# Nanobody side chains against a DUF559 domain-containing protein

The target is a DUF559 domain-containing protein: MKKPLRKYAQARRMRQEMTSPEVRLWSRIKAQERLHFRKQHPVGPYIADFYCAAAKLIIEVDGQVHGTGDIPERDQRRDAWLMSQGYHVHRIPGFEIMAEPDEIALGVITLAESMITK

The starting nanobody, numbered sequentially along the chain: DVQLVESGGGLVQPGGSLRLSCAASGFTFSDANMGWFRQAPGKEREFIGAIIWSSGNIYYAISERGRFTISRDNSKNTLYLQMNSLRPEDTAVYYCAAREGSYSFYVKPRAYDYWGQGTLVTVSS

In silico complex, binder last:
Amino acid sequence: MKKPLRKYAQARRMRQEMTSPEVRLWSRIKAQERLHFRKQHPVGPYIADFYCAAAKLIIEVDGQVHGTGDIPERDQRRDAWLMSQGYHVHRIPGFEIMAEPDEIALGVITLAESMITK
Amino acid sequence: DVQLVESGGGLVQPGGSLRLSCAASGFTFSDANMGWFRQAPGKEREFIGAIIWSSGNIYYAISERGRFTISRDNSKNTLYLQMNSLRPEDTAVYYCAAREGSYSFYVKPRAYDYWGQGTLVTVSS
């Protein structure tokens, strides 16, 4: 039986997920009760990393390290389409989430609430 | 060296309006997060709202339900807070704060590295 090898692979995979910026942000924003977020949610022809329907807010975790907001051409086309449909799109660098996951989660929730009350 | 200088505070009647300014110098704006906080006597500093300078994205504390508006003048490196429909409970020292090297959202005072001296706003008849 190959159960022990599968167990180690599962544990390694879980540890990688626990250290990823997406996992860190999601675990925090899903834990609060005031707003409903979905992860990996279809929005038209695209998949949003995180989505709050009430705020029409899309949060994308960006794996790139950049100081100028440089965005690949495909992402620019996706963002333009989403904005044309009335969605608010904001990209957060993954390295910032890794460093400050609690603070950024609180900021994302604050942003979403601000958009609902406007 | 980094400097943030608030101005525009004063005495205003309930229902009135006031515009605060924060002149900023000595740091790189393109990756800054700048915001407004206030502190009433005996209370902790309360987040009002902030802007990510590079994108122009603005976010507010939920309690400010459209009464306060943040704006900026890039040519003067100045952040503004327009306060409308002021109430006595808005009486506080208002602070400008900044964090360099960020493209994300922060709402707690400890996340901000630089602070102005504060400007007093008193709402009273």

Every structure here is computed, and every effect comes from comparing predicted interfaces, with nothing measured in a laboratory.

## CDR3 along the target helix

What happens when the binder's CDR3 loop takes a bulkier side chain with Ser104→His?

Result: The predicted effect is negative. Ser104 rests against target Glu96 and Ile104, whereas the histidine design cannot be placed reliably on the target. The site may be too tight for a ring, and the starting design remains the baseline.

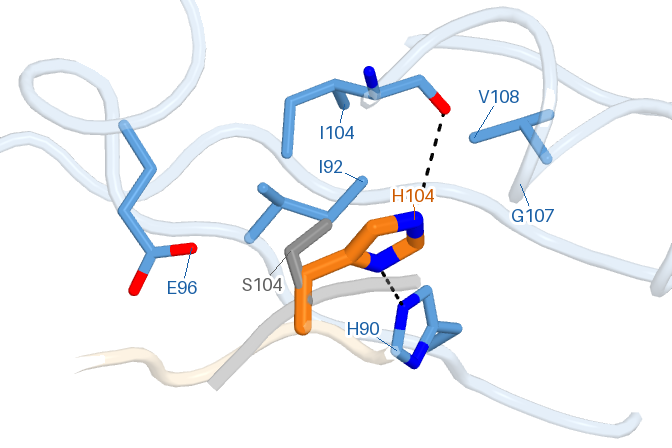
Ser104→His near target Glu96 and Ile104, with the old side chain gray, the new one orange and target residues blue. The close-ups each come from a single predicted structure, whose polar contacts are dashed; the text counts only contacts that most of the models share.

Next door, what does shrinking a side chain with Phe105→Ser do?

Result: This too has a negative predicted effect. The phenyl ring lies against target His90, Gly107 and Leu111, and with serine the binder's placement becomes uncertain. A small polar group probably covers this largely nonpolar patch poorly.

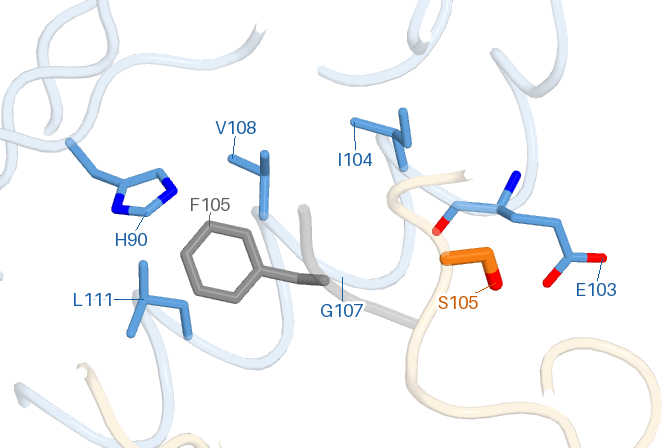
Phe105→Ser, overlaid on the baseline pose, with target His90, Gly107 and Leu111.

How does Val107→Asn fare, changing polarity at a similar size?

Result: The predicted effect is strongly negative. Val107 sits against Leu106 and Thr110 of the target helix, while the asparagine design finds no dependable arrangement. An amide here would likely have to shed water without gaining good hydrogen bonds in return.

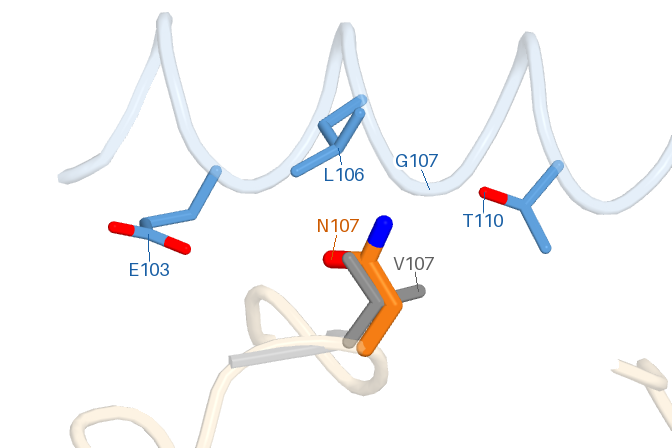
Val107→Asn, overlaid on the baseline pose, with target Leu106 and Thr110.

What if one positive charge is exchanged for another, with Lys108→Arg?

Result: The predicted effect is positive, and this design becomes the baseline. Lysine leans on target Glu103 and Leu106; arginine keeps the leucine contact and forms a salt bridge with Glu103. Its broad guanidinium group may reach the carboxylate more easily, outweighing the loss of a backbone hydrogen bond between binder Tyr103 and target His90.

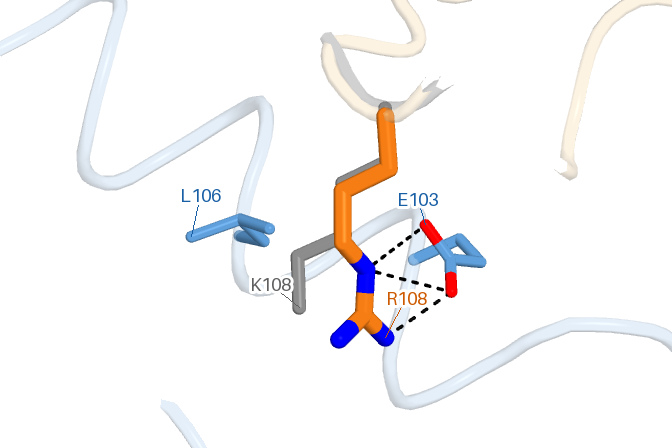
Lys108→Arg beside target Glu103 and Leu106, with the old binder overlaid on the new pose.

## The flanks of CDR3 and neighboring CDR2

Near the start of CDR3, what follows from Arg99→Trp?

Result: A strongly negative effect is predicted. Arg99 only grazes target Glu100, and tryptophan makes no lasting contact, yet the whole binder shifts. Binder Ser102 and Tyr103 lose their hydrogen bonds to target Glu96, and binder Glu44 approaches the like-charged target Glu103. A few new contacts apparently cannot compensate, suggesting that Arg99 helps position the loop.

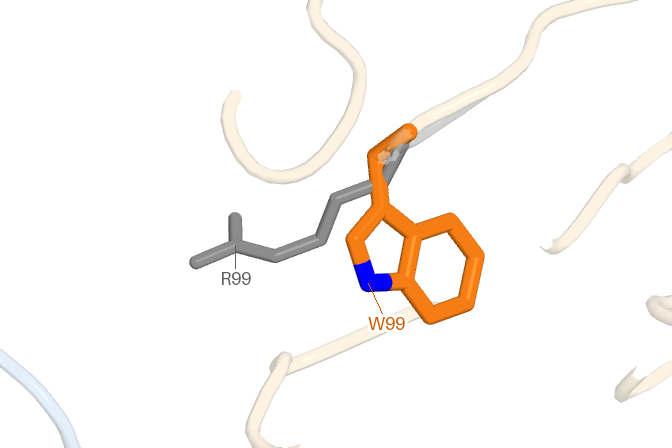
Arg99→Trp, with the old binder overlaid on the new pose and no target residue near enough to draw.

What about making Arg108→Tyr and Pro109→Asp together?

Result: For the pair, the predicted effect is strongly negative. In the baseline, Arg108 pairs with target Glu103 and Pro109 has no consistent partner; the new design has no reliable placement. Losing the salt bridge, adding an acid near an acidic surface and loosening the backbone could each contribute, and this design cannot separate them.

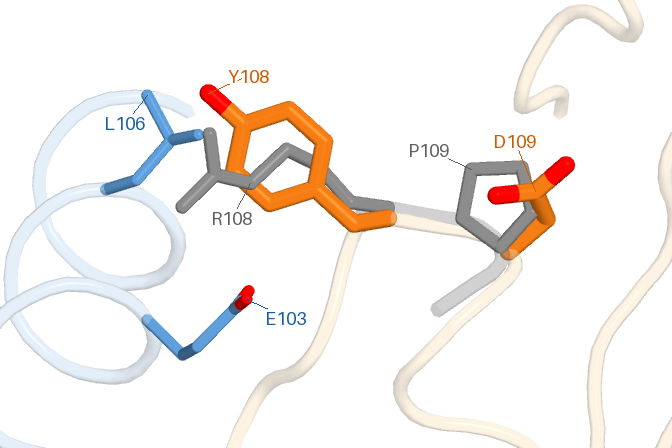
Arg108→Tyr and Pro109→Asp with target Glu103 and Leu106.

What does a long, charged side chain do in Gly101→Arg?

Result: The predicted effect is about neutral, so the baseline keeps glycine. Gly101 brushes target Phe95 and Glu96, and arginine merely brushes Glu96. Opposite charges can be neighbors without forming a salt bridge.

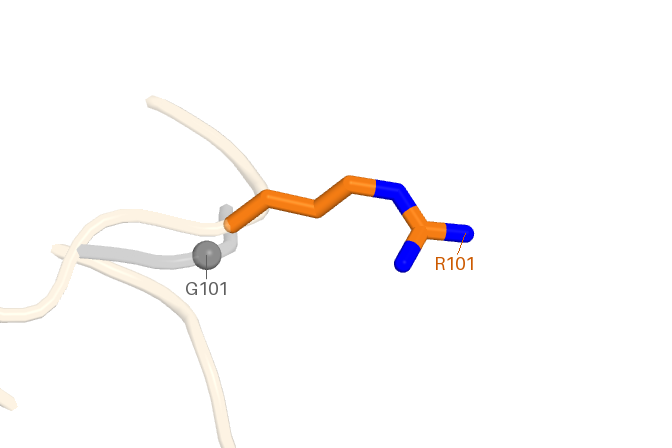
Gly101→Arg, with no target residue near enough to draw.

In CDR2, does moving a side chain's branch point with Ile52→Leu matter?

Result: Essentially no change is predicted, and isoleucine stays. Both residues make only slight contact with target His90. Elsewhere, binder Tyr103 regains its backbone hydrogen bond to that histidine, and binder Tyr106 switches its hydrogen bond from target Glu96 to Glu100, with no evident net benefit.

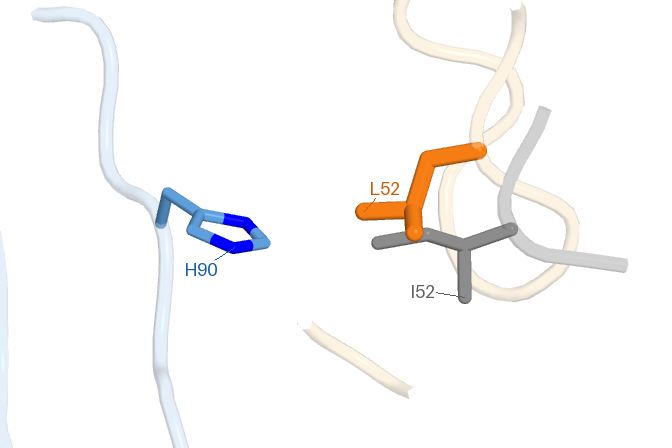
Ile52→Leu beside target His90.

## CDR3 between target Glu96 and Leu111

How does the binder respond to Ser102→Lys?

Result: The effect is predicted to be strongly negative. Ser102 hydrogen-bonds to target Glu96, which lysine hardly reaches despite its complementary charge. A short hydroxyl seems to sit at a useful distance that the long, flexible amine cannot reproduce.

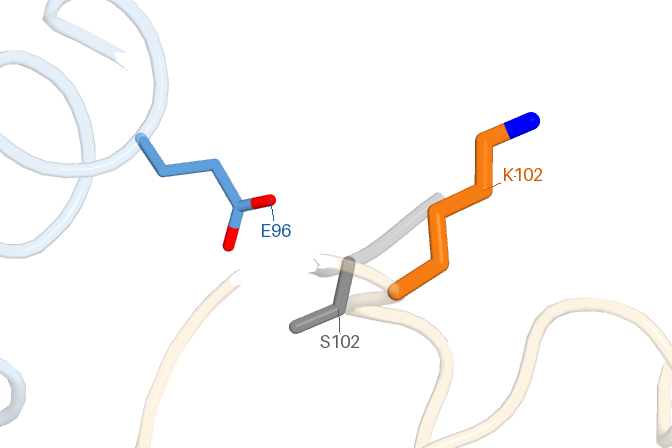
Ser102→Lys beside target Glu96.

What happens when an aromatic ring gives way to a compact one in Phe105→Pro?

Result: The predicted effect is positive, and proline joins Arg108 in the baseline. Phe105 was resting mainly on target His90. Proline instead settles against target Gly107, Val108 and Leu111, while binder framework residue Tyr60 gains a backbone hydrogen bond to target Ser114. Unlike serine, proline is nonpolar as well as small, which may let it nestle against the helix; it may also stiffen the loop.

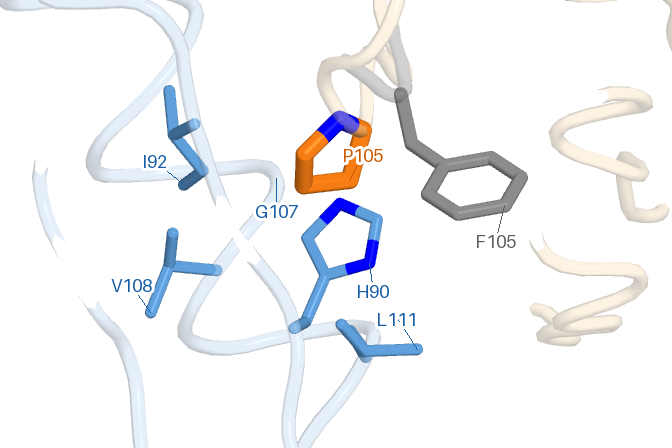
Phe105→Pro with target His90, Gly107, Val108 and Leu111.

Does the kind of positive charge matter in Arg110→Lys?

Result: Here the predicted effect is roughly neutral, and arginine is retained. Either side chain lies against target Glu103 and forms a salt bridge with it, so charge appears to count for more than the exact group carrying it.

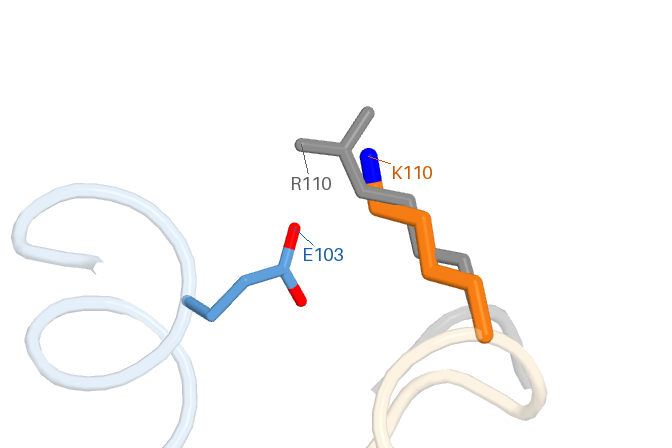
Arg110→Lys beside target Glu103.

What if the hydroxyl at position 104 is carried on a ring, with Ser104→Tyr?

Result: The replacement has a strongly negative predicted effect. Serine hydrogen-bonds to target Glu96 and touches Ile104. Tyrosine bonds to target His90 instead and adds contact with Ile92, but binder Asn57 and Tyr60 lose their hydrogen bonds to the target, and binder Pro105 leaves target Val108. As with histidine, bulk here probably disturbs the surrounding fit.

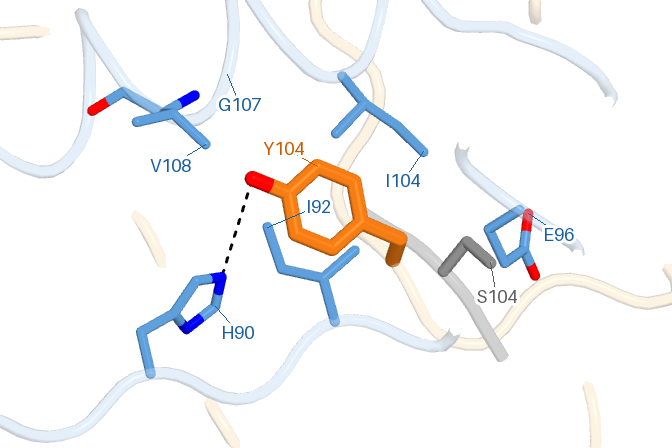
Ser104→Tyr among target His90, Ile92, Glu96 and Ile104, with the old binder overlaid on the new pose.

## CDR2 and CDR3 around target His90

What do Ser55→Asp and Asn57→Leu do together in CDR2?

Result: Their joint predicted effect is positive, and both enter the baseline. Previously, Ser55 skimmed target His90 while Asn57 hydrogen-bonded to it. Now Asp55 supplies that bond, and Leu57 lies across target His90, Leu111 and Met115. Binder Tyr103 and Ser104 also gain contacts with target Glu96, although Tyr106 loses its bond there. Dividing the polar and nonpolar work may explain the gain, but neither replacement can be credited alone.

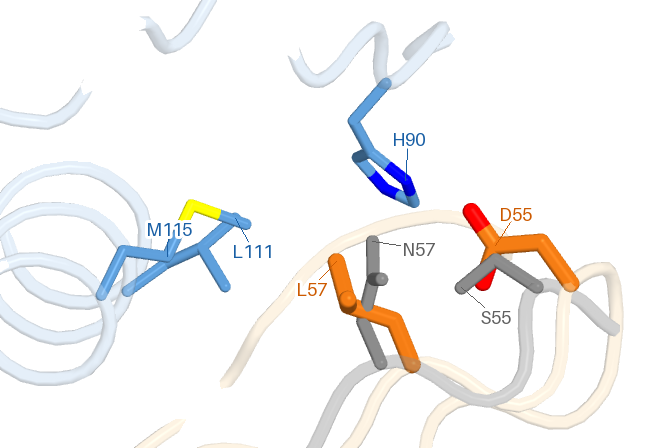
Ser55→Asp and Asn57→Leu with target His90, Leu111 and Met115.

With CDR2 changed, how does the reversal Pro105→Phe fare?

Result: The predicted effect is negative, so proline stays. Proline touches target Gly107 and Val108, whereas phenylalanine touches His90, Gly107 and Leu111. Binder Ile52 loses contact with target His90, and binder Ser102 its hydrogen bond to target Glu96, suggesting that the larger ring displaces its neighbors.

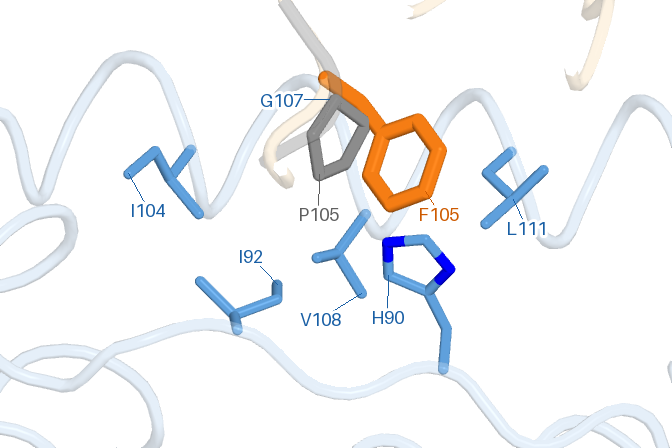
Pro105→Phe with target His90, Gly107, Val108 and Leu111.

And what about a charge at that position, with Pro105→Arg?

Result: A strongly negative effect is predicted. Where proline fits against target Gly107 and Val108, arginine leaves the complex without a trustworthy arrangement. Together with serine and phenylalanine, this points to a preference for something both compact and nonpolar.

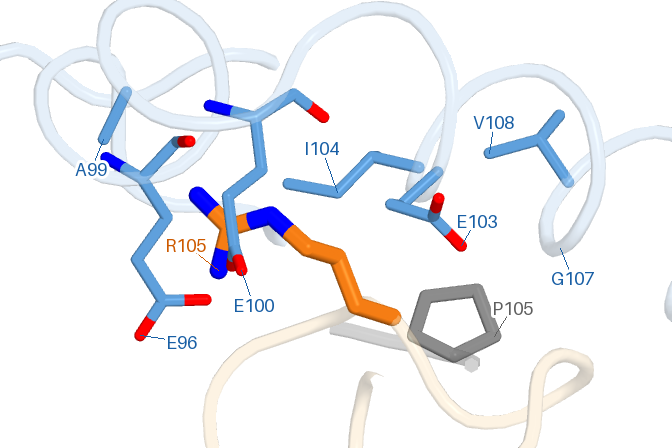
Pro105→Arg, overlaid on the baseline pose, with target Glu96, Glu103, Gly107 and Val108.

What comes of combining Ser104→Tyr with Arg110→Gly?

Result: The combined predicted effect is strongly negative. Tyrosine presses against target Ile92, Glu96 and Ile104 but lacks serine's hydrogen bonds to Glu96, while glycine gives up the salt bridge to target Glu103. Binder Leu57 also parts from target Met115. Tyrosine alone was damaging in an earlier baseline, so the cost of removing Arg110 remains unclear.

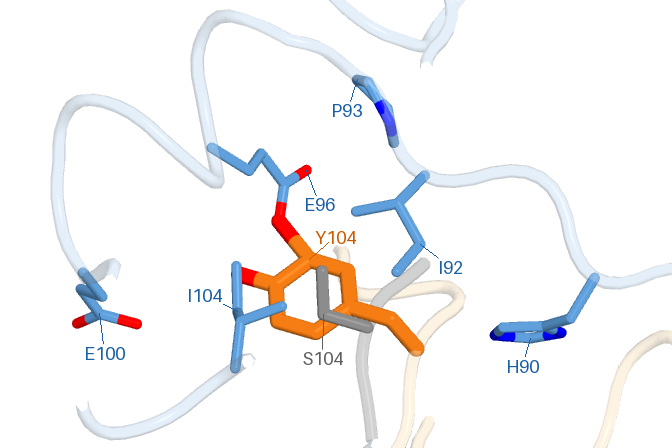
Ser104→Tyr with target Ile92, Glu96 and Ile104.

## The interface as a whole

The best design overall carries Ser55→Asp, Asn57→Leu, Phe105→Pro and Lys108→Arg. It ranks far above the start, and its interface is predicted with confidence.

Its sequence: DVQLVESGGGLVQPGGSLRLSCAASGFTFSDANMGWFRQAPGKEREFIGAIIWSDGLIYYAISERGRFTISRDNSKNTLYLQMNSLRPEDTAVYYCAAREGSYSPYVRPRAYDYWGQGTLVTVSS

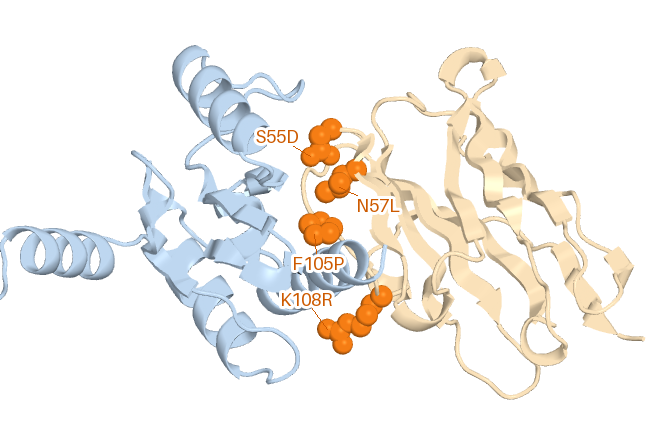
The final complex, with the target pale blue, the binder pale orange and side chains that differ from the start as orange spheres.

What, then, does this target want? The predictions favor a CDR3 that fits closely along its helix, with compact proline at binder position 105 and nonpolar valine at 107. They favor small hydroxyl side chains at 102 and 104 to hydrogen-bond with target Glu96, and positive charges facing target Glu103: arginine at 108, and arginine or lysine at 110. Binder Arg99, which pairs with target Glu100 in the best design, also appears worth keeping. In CDR2, the favored combination is Asp55 bonding to target His90 and Leu57 covering the nonpolar surface beside it.

The predictions disfavor rings at binder position 104, lysine at 102, tryptophan at 99, and polar side chains at 105 or 107. Added bulk or charge seems useful only where it reaches a partner without disturbing the contacts around it.